Designing a minibinder against pseudoazurin

Target, pseudoazurin from Hyphomicrobiales: MLNKGAAGAMVFEPSFTKIAPGDTITFVPTDKSHNVEAFKGLIPEGATQFKSKPNEQVQIKFDAPGAYVIKCTPHVAMGMVALVQVGDAPANLEAIKTAELPNMVRKRLDADIAKITQ

Starting binder: SPLYYLYEFFEFYKEVPEYLYRDLLLYAITEVFNNDNPEEVLKEVEKKVKKGPKEFQKFYKKYMKKVKKIKKKKSEKEFEELFDEVLEVFNV

Backbone model:
Amino acid sequence: MLNKGAAGAMVFEPSFTKIAPGDTITFVPTDKSHNVEAFKGLIPEGATQFKSKPNEQVQIKFDAPGAYVIKCTPHVAMGMVALVQVGDAPANLEAIKTAELPNMVRKRLDADIAKITQ
Amino acid sequence: SPLYYLYEFFEFYKEVPEYLYRDLLLYAITEVFNNDNPEEVLKEVEKKVKKGPKEFQKFYKKYMKKVKKIKKKKSEKEFEELFDEVLEVFNV
Repeated sequence: MLNKGAAGAMVFEPSFTKIAPGDTITFVPTDKSHNVEAFKGLIPEGATQFKSKPNEQVQIKFDAPGAYVIKCTPHVAMGMVALVQVGDAPANLEAIKTAELPNMVRKRLDADIAKITQ
Repeated sequence: SPLYYLYEFFEFYKEVPEYLYRDLLLYAITEVFNNDNPEEVLKEVEKKVKKGPKEFQKFYKKYMKKVKKIKKKKSEKEFEELFDEVLEVFNV
């Protein structure tokens, strides 16, 4: 979690990750004032909601297959989102493509969506 | 609602108040550059700015003027440079 990265300001790096169901991701608080939260309504059905404390390193296990939009709680308006693909052909991808979101989120999320594999 | 994200922002910074004003300024300039209709959000931001340190109020005014010029040019490069400048000024 970064105040600035290759894609600009307030970023997760990498912003897109593909994993298998049951795999774990460690979210490292490289810079301060960030957290990780599952974007409510933009995670697979049956997936566990999560929200970390500020500056907390967390490990999240992704059991439910599908696409997960991850946000930094205070920095959504600045486009601080990530996309995790769990398994193949995420069933909830269309909901993510069509969600009404802040402009910076839509822009960055669409770039990550282009990396989704079926 | 655009105010939803702003209220989540304020709630988060109760736990890390030392970063509030830097990130509030970053929030405001981002809203101006990226949204056609930032006025509702900026009203609420400015209520918080008025209650803040006088030095921050001066920075807020300065950077809000700069970002409005950059928005008219639609220059993402200049916006990113402005964002970096704010990060450097607050040194966190």

All structures and outcomes here are computed predictions, untested by experiment.

1. Problem: Characterise the binding outcome of Phe12Tyr in the binder's first helix. Solution: Predicted binding is greatly impaired, so the starting design remains the parent, the best design so far. Binder Phe12 nestles among target Ser33, His34, Asn35, Pro54 and Pro74, whereas the variant cannot be placed reliably on the target. This site may have no room for the added hydroxyl.

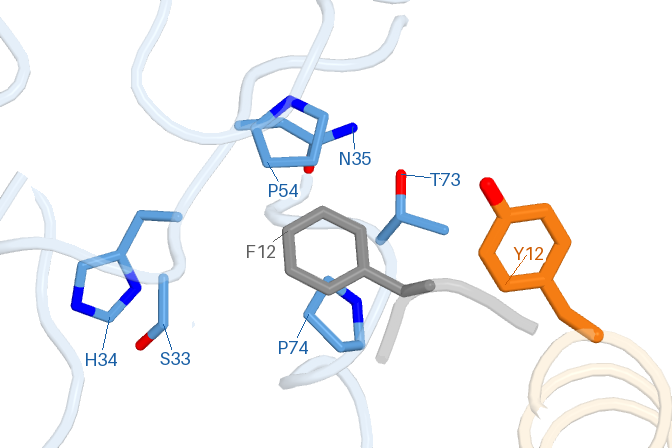
Phe12Tyr overlaid on the parent's pose, with the old side chain gray, the new one orange and target residues, including His34, Asn35 and Pro74, blue. Here and below, any dashes link polar atoms that lie close in one sampled model; the discussion ignores those that don't recur across predictions.

2. Problem: Can you tell whether Leu26Pro, in helix 2, damages the interface? Solution: Yes, binding likely suffers. Leucine grazes target Met10 and Met78, and proline only Met78. Binder Phe83 trades target Met10 for Met78, while binder Asn34 and Leu87 lose target Met104 and Asn3, respectively. Proline lacks a backbone NH and probably distorts the helix.

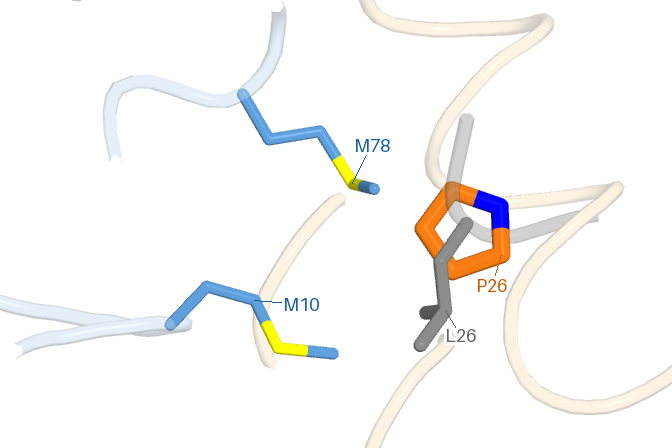
Leu26Pro with target Met10 and Met78.

3. Problem: Could you say whether Val16Asn, in the loop after helix 1, is likely to hurt the interaction? Solution: No, it probably stays about the same, and the parent is retained. Either side chain rests against target Pro54. Elsewhere, gains and losses may balance: binder Tyr5 and Leu26 pick up target Phe39 and Met78, binder Glu15 leaves target Pro54, and binder Asp23 moves its hydrogen bond from target Ser33 to His75.

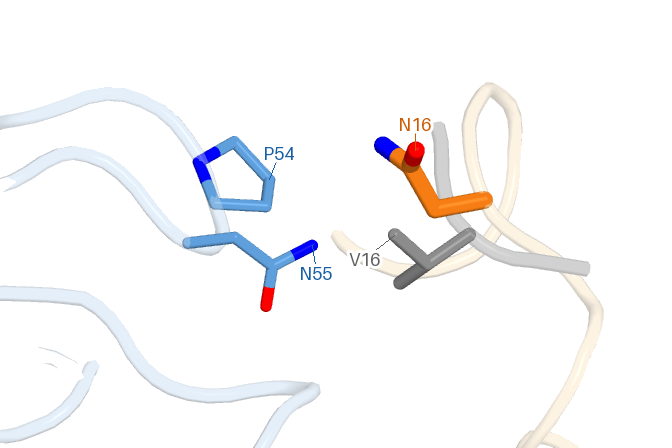
Val16Asn with target Pro54 and Asn55.

4. Problem: Suppose Glu31Asp were present in helix 2. Would this be a poorer binder? Solution: Yes, it is predicted to be poorer. Glutamate brushes target Ala77, while the shorter aspartate makes no lasting contact and the binder shifts on the target. The charge is unchanged, so reach or aspartate's lower helix propensity may be responsible.

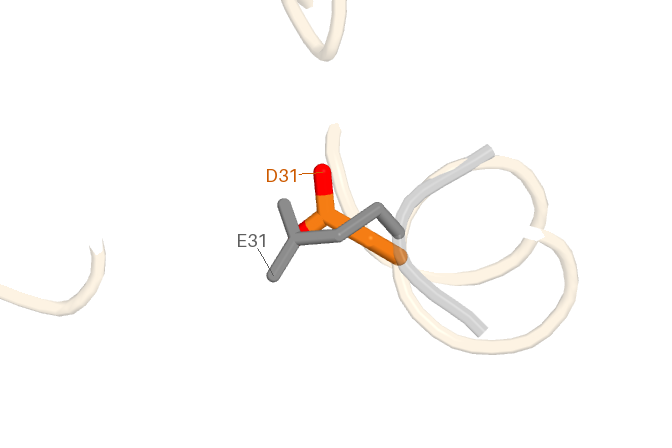
Glu31Asp, with the parent overlaid on the new pose and no target residue near enough to draw.

5. Problem: Is binding worse or better with Tyr21His in helix 2 and Glu46Gly in helix 3? Solution: Better, by prediction, and both substitutions pass into the new parent. Neither position touches the target consistently, before or after. The contacts do not explain the gain, and neither substitution can be credited alone.

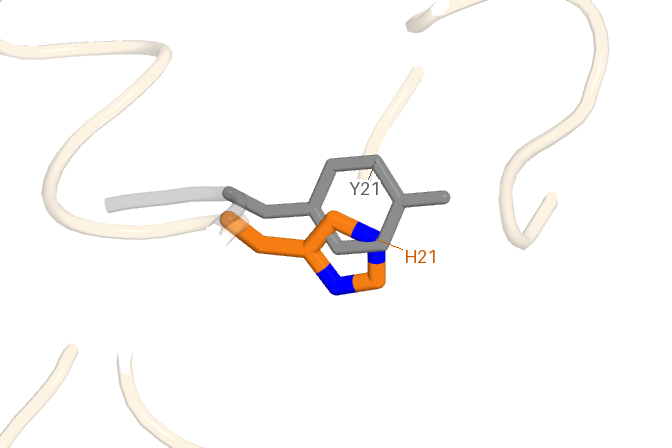
Tyr21His, with no target residue near enough to draw.

6. Problem: Would you expect Arg22Glu, in helix 2, to help the binder engage the target? Solution: No, it is expected to hinder engagement. Arginine hydrogen-bonds to target Ser33, whereas glutamate finds no stable partner, and binder Tyr19 also loses its contact with that serine. A shorter side chain that cannot donate hydrogen bonds seems a poor replacement.

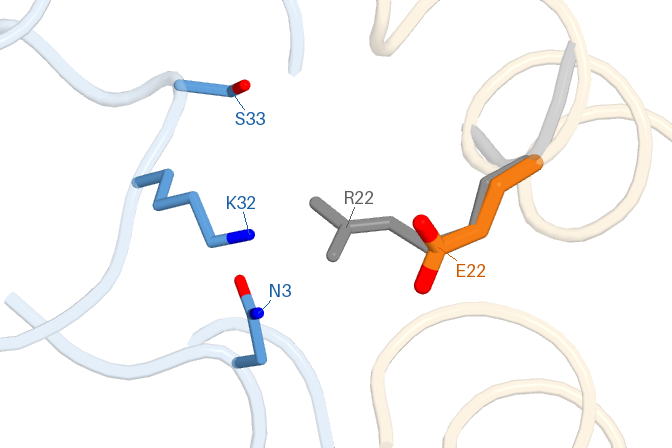
Arg22Glu with target Asn3, Lys32 and Ser33.

7. Problem: Characterise the binding outcome of Phe12His together with Arg22Leu. Solution: Predicted binding is severely impaired. No dependable bound arrangement emerges, so the new contacts are unknown. Histidine is more polar than the ring that sat against target Pro54 and Pro74, and leucine's side chain cannot hydrogen-bond to target Ser33. Either or both could be responsible.

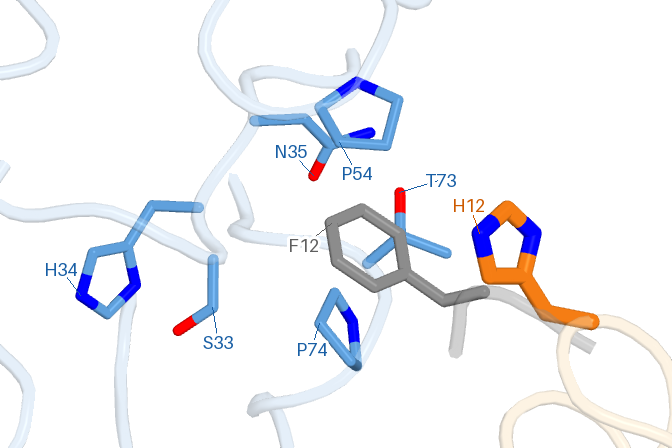
Phe12His overlaid on the parent's pose, with target Ser33, His34, Asn35, Pro54, Thr73 and Pro74.

8. Problem: Can you tell whether Glu15Asp, at the end of helix 1, damages the interface? Solution: No, binding likely holds, and the parent stays as it is. Both acids lie against target Pro54, which suggests that this contact tolerates a shorter side chain.

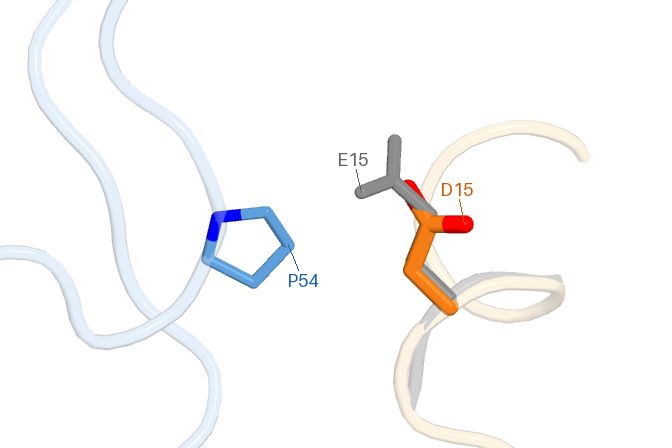
Glu15Asp with target Pro54.

9. Problem: Could you say whether Tyr5Arg, in helix 1, is likely to hurt the interaction? Solution: Yes, it likely does. Tyrosine spans target Val76 and Pro102, but arginine keeps only Val76. The binder also shifts, and its Asn34 parts from target Met104. A flat ring probably covers this nonpolar patch better than a flexible, charged chain.

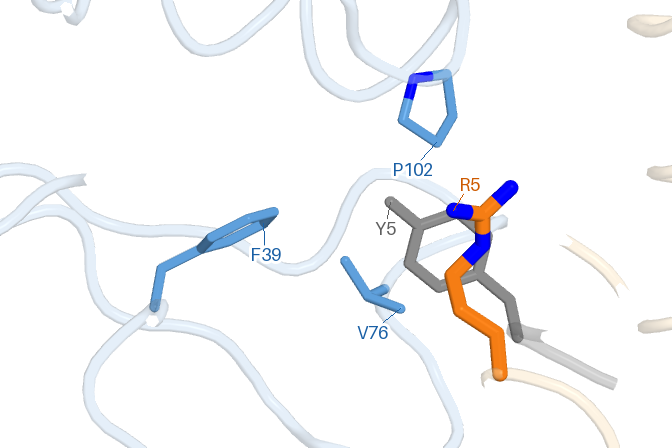
Tyr5Arg with target Phe39, Val76 and Pro102.

10. Problem: Suppose Phe12Leu were present. Would this be a poorer binder? Solution: Yes, the prediction is a poorer one. Leucine keeps target Asn35, Pro54 and Pro74 and adds Thr73, but no longer reaches Ser33 or His34. Binder Tyr13 and Asp23 also let go of target Ser33, and new contacts elsewhere apparently fail to compensate. The penalty is milder than with tyrosine, suggesting that the site prefers a nonpolar group and is best filled by phenylalanine.

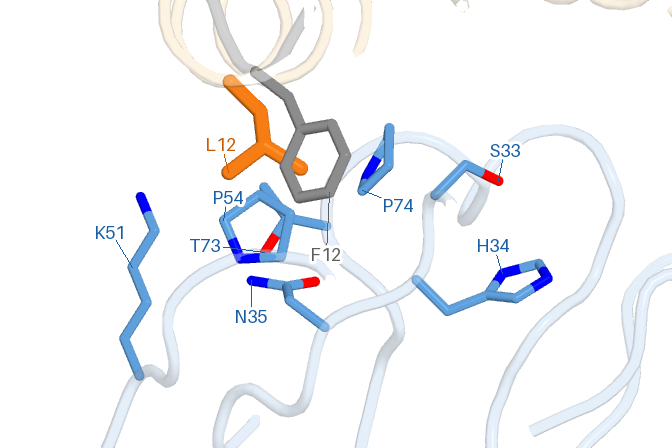
Phe12Leu with target residues including Ser33, His34, Asn35, Pro54 and Pro74.

11. Problem: Is binding worse or better with Arg22Val? Solution: Worse, as modelled. Valine gives up the hydrogen bond to target Ser33 and forms nothing lasting in its place. Since an uncharged replacement also suffers, the loss of arginine itself seems to matter.

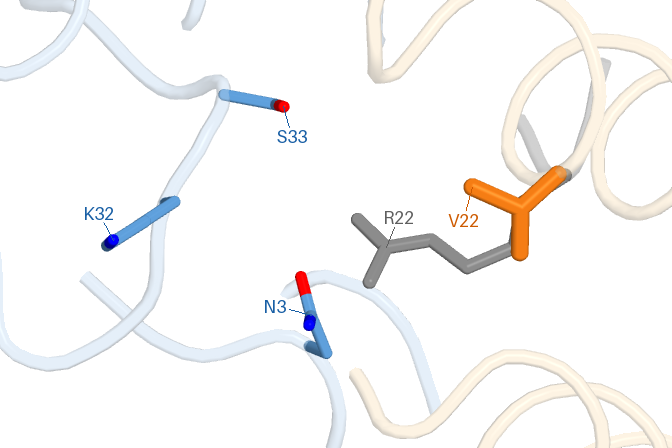
Arg22Val with target Asn3, Lys32 and Ser33.

12. Problem: Would you expect Phe59Lys, in helix 4, to help engagement? Solution: Yes, it is predicted to help, and this variant becomes the parent. Neither residue makes sustained contact with the target, so the contacts offer no explanation. Lysine may simply suit this part of the binder's own fold.

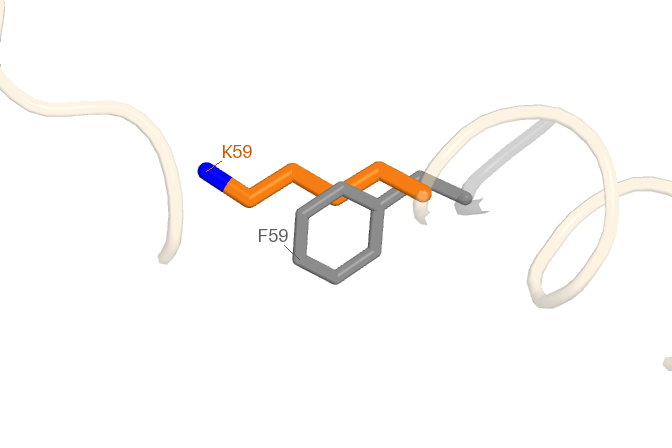
Phe59Lys, with no target residue near enough to draw.

13. Problem: Characterise the binding outcome of Phe9Arg in helix 1 with Tyr27Ile in helix 2. Solution: Computed binding is greatly impaired. Arginine keeps phenylalanine's contact with target Pro74 and adds a hydrogen bond to its backbone. Isoleucine only skims target Met78, where tyrosine covered Ala77 and Met78. Among other changes, binder Glu8 loses target Thr73, and binder Tyr13 loses target Ser33 and Pro74. Lost packing plausibly outweighs the gains, though the substitutions' effects cannot be separated.

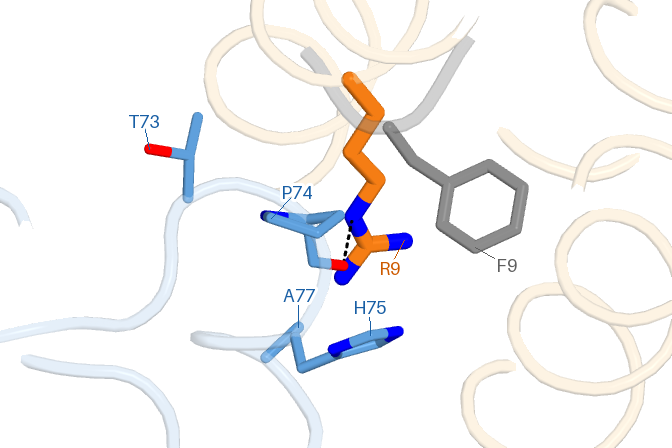
Phe9Arg with target Thr73, Pro74, His75 and Ala77.

14. Problem: Can you tell whether Tyr13His, in helix 1, damages the interface? Solution: No, it likely benefits binding, and it is carried into the new parent. Histidine stays against target Pro74 but gives up tyrosine's contact with target Ser33 and hydrogen bond to His75. Binder Asp23 leaves target Ser33 to lie against His75 and hydrogen-bond with it, while binder Tyr5 gains target Phe39. The smaller ring may let the aspartate settle closer. That hydrogen bond also appears without benefit in steps 3, 10 and 13, so it is unlikely to be the whole explanation.

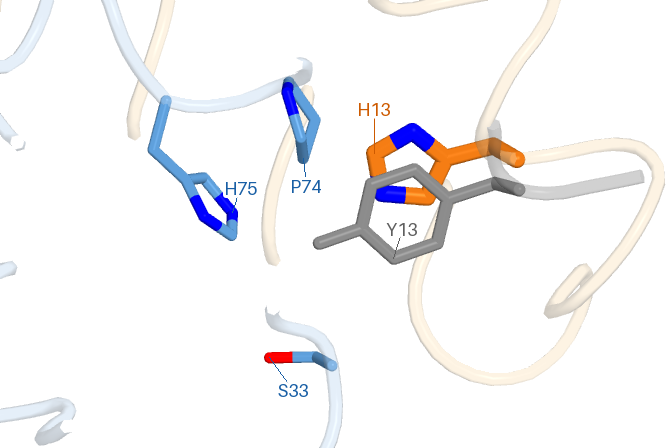
Tyr13His with target Ser33, Pro74 and His75.

15. Problem: Could you say whether Val16Asn is likely to hurt the interaction in the present parent? Solution: Yes, it likely hurts. Contact with target Pro54 persists and binder Phe83 gains target Met78, neither of which explains the decline. The same substitution is neutral in step 3, so its effect appears to depend on the rest of the sequence.

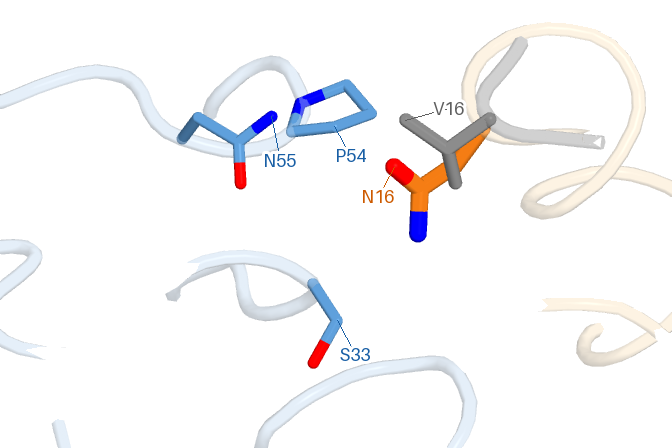
Val16Asn with target Ser33, Pro54 and Asn55.

16. Problem: Suppose Glu15Val in helix 1 and Asn34Pro in helix 2 were present. Would this be a poorer binder? Solution: Yes, far poorer by prediction. In the parent, Glu15 meets target Pro54, while Asn34 touches target Met104 and makes a backbone hydrogen bond with target Asn103. The variant's placement is too uncertain to read. Proline could disrupt the helix and that bond, but valine may contribute too.

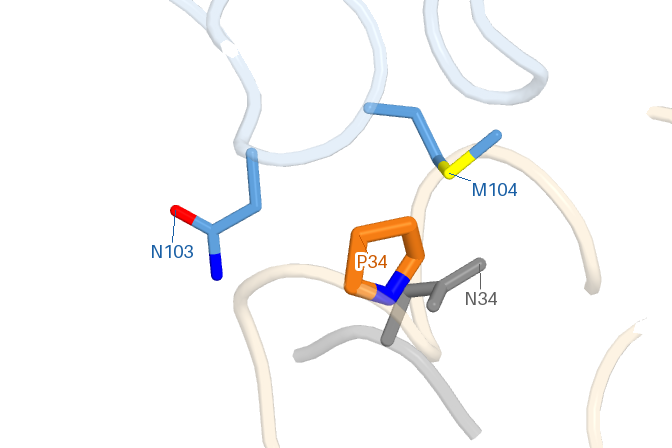
Asn34Pro overlaid on the parent's pose, with target Asn103 and Met104.

17. Problem: Is binding worse or better with Tyr19Trp, in helix 2? Solution: Much worse, as computed. Tyrosine lies along target Lys32 and Ser33, but with tryptophan no trustworthy binding arrangement is found. The larger ring system may be too bulky for this target loop.

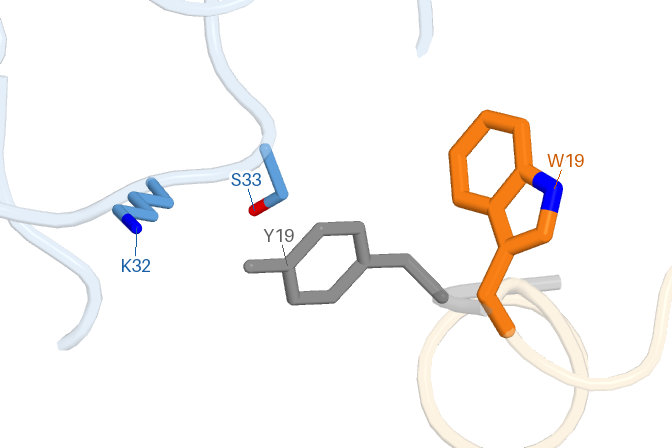
Tyr19Trp overlaid on the parent's pose, with target Lys32 and Ser33.

18. Problem: Would you expect Val16Asn together with Glu31Tyr to help engagement? Solution: No, they are expected to hinder it greatly. Asparagine still meets target Pro54, tyrosine loses glutamate's faint touch on target Ala77, and binder Asp23 no longer nestles against target His75. Val16Asn alone costs this parent less, so Glu31Tyr probably adds to the harm.

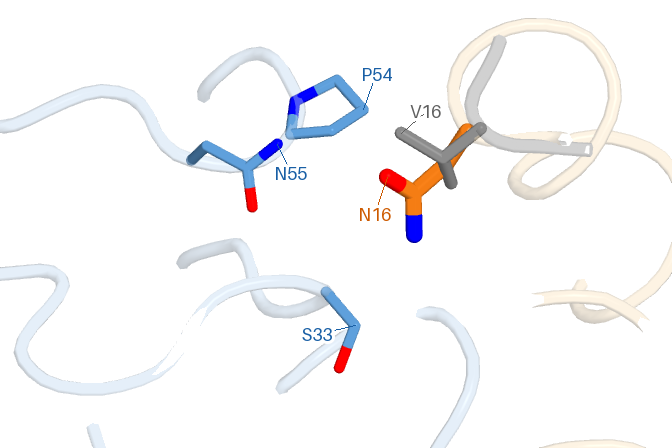
Val16Asn with target Ser33, Pro54 and Asn55.

19. Problem: Characterise the binding outcome of Arg22Ala. Solution: Predicted binding is severely impaired. Alanine loses the hydrogen bond to target Ser33. Binder Asp23 bonds to that serine instead but loses its packing against target His75, and binder Tyr5 and His13 lose target Phe39 and Pro74, respectively. Arginine may help hold the wider interface in register in this parent.

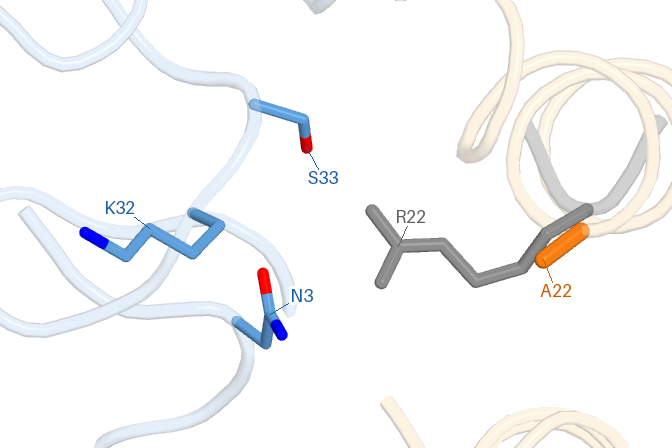
Arg22Ala with target Asn3, Lys32 and Ser33.

The best design overall comes from step 14. It carries Tyr13His, Tyr21His, Glu46Gly and Phe59Lys, has a confidently modelled interface, and is predicted to be far better than the start.

Final binder: SPLYYLYEFFEFHKEVPEYLHRDLLLYAITEVFNNDNPEEVLKEVGKKVKKGPKEFQKKYKKYMKKVKKIKKKKSEKEFEELFDEVLEVFNV

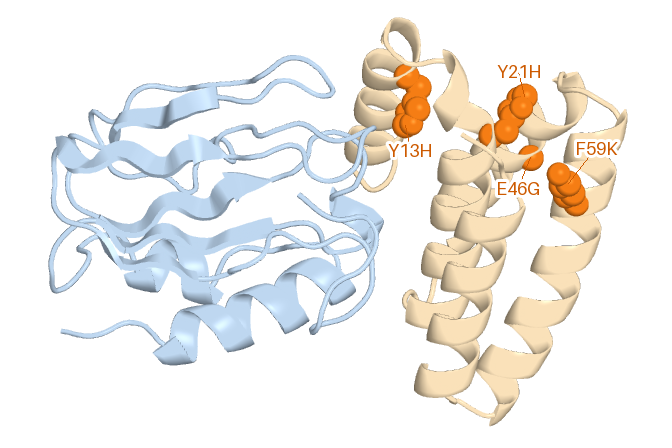
The final complex, with the target pale blue, the binder pale orange and side chains that differ from the start as orange spheres.

Against this target, the predictions favor a row of rings on binder helix 1: Tyr5 on target Phe39, Val76 and Pro102, Phe9 and the compact His13 on target Pro74, and especially Phe12 among target Ser33, His34, Asn35, Pro54 and Pro74. On helix 2 they favor Tyr19 beside target Lys32 and Ser33, and the long hydrogen-bond donor Arg22 reaching that serine. In the loop between them, the final design prefers valine at 16 to asparagine.

Other contacts are retained without being tested singly. These include binder Asp23 with target His75, binder Tyr27 with target Ala77 and Met78, binder Phe83 with target Ala9 and Met10, and salt bridges from binder Glu8, Glu76 and Asp84 to target Lys71, Lys107 and Lys4, respectively.

In the binder, the predictions disfavor replacing Phe12, Arg22 or Glu31, enlarging Tyr19, placing arginine at 5 and introducing proline into helix 2. They also favor looking beyond the interface, since most of the retained substitutions lie outside it.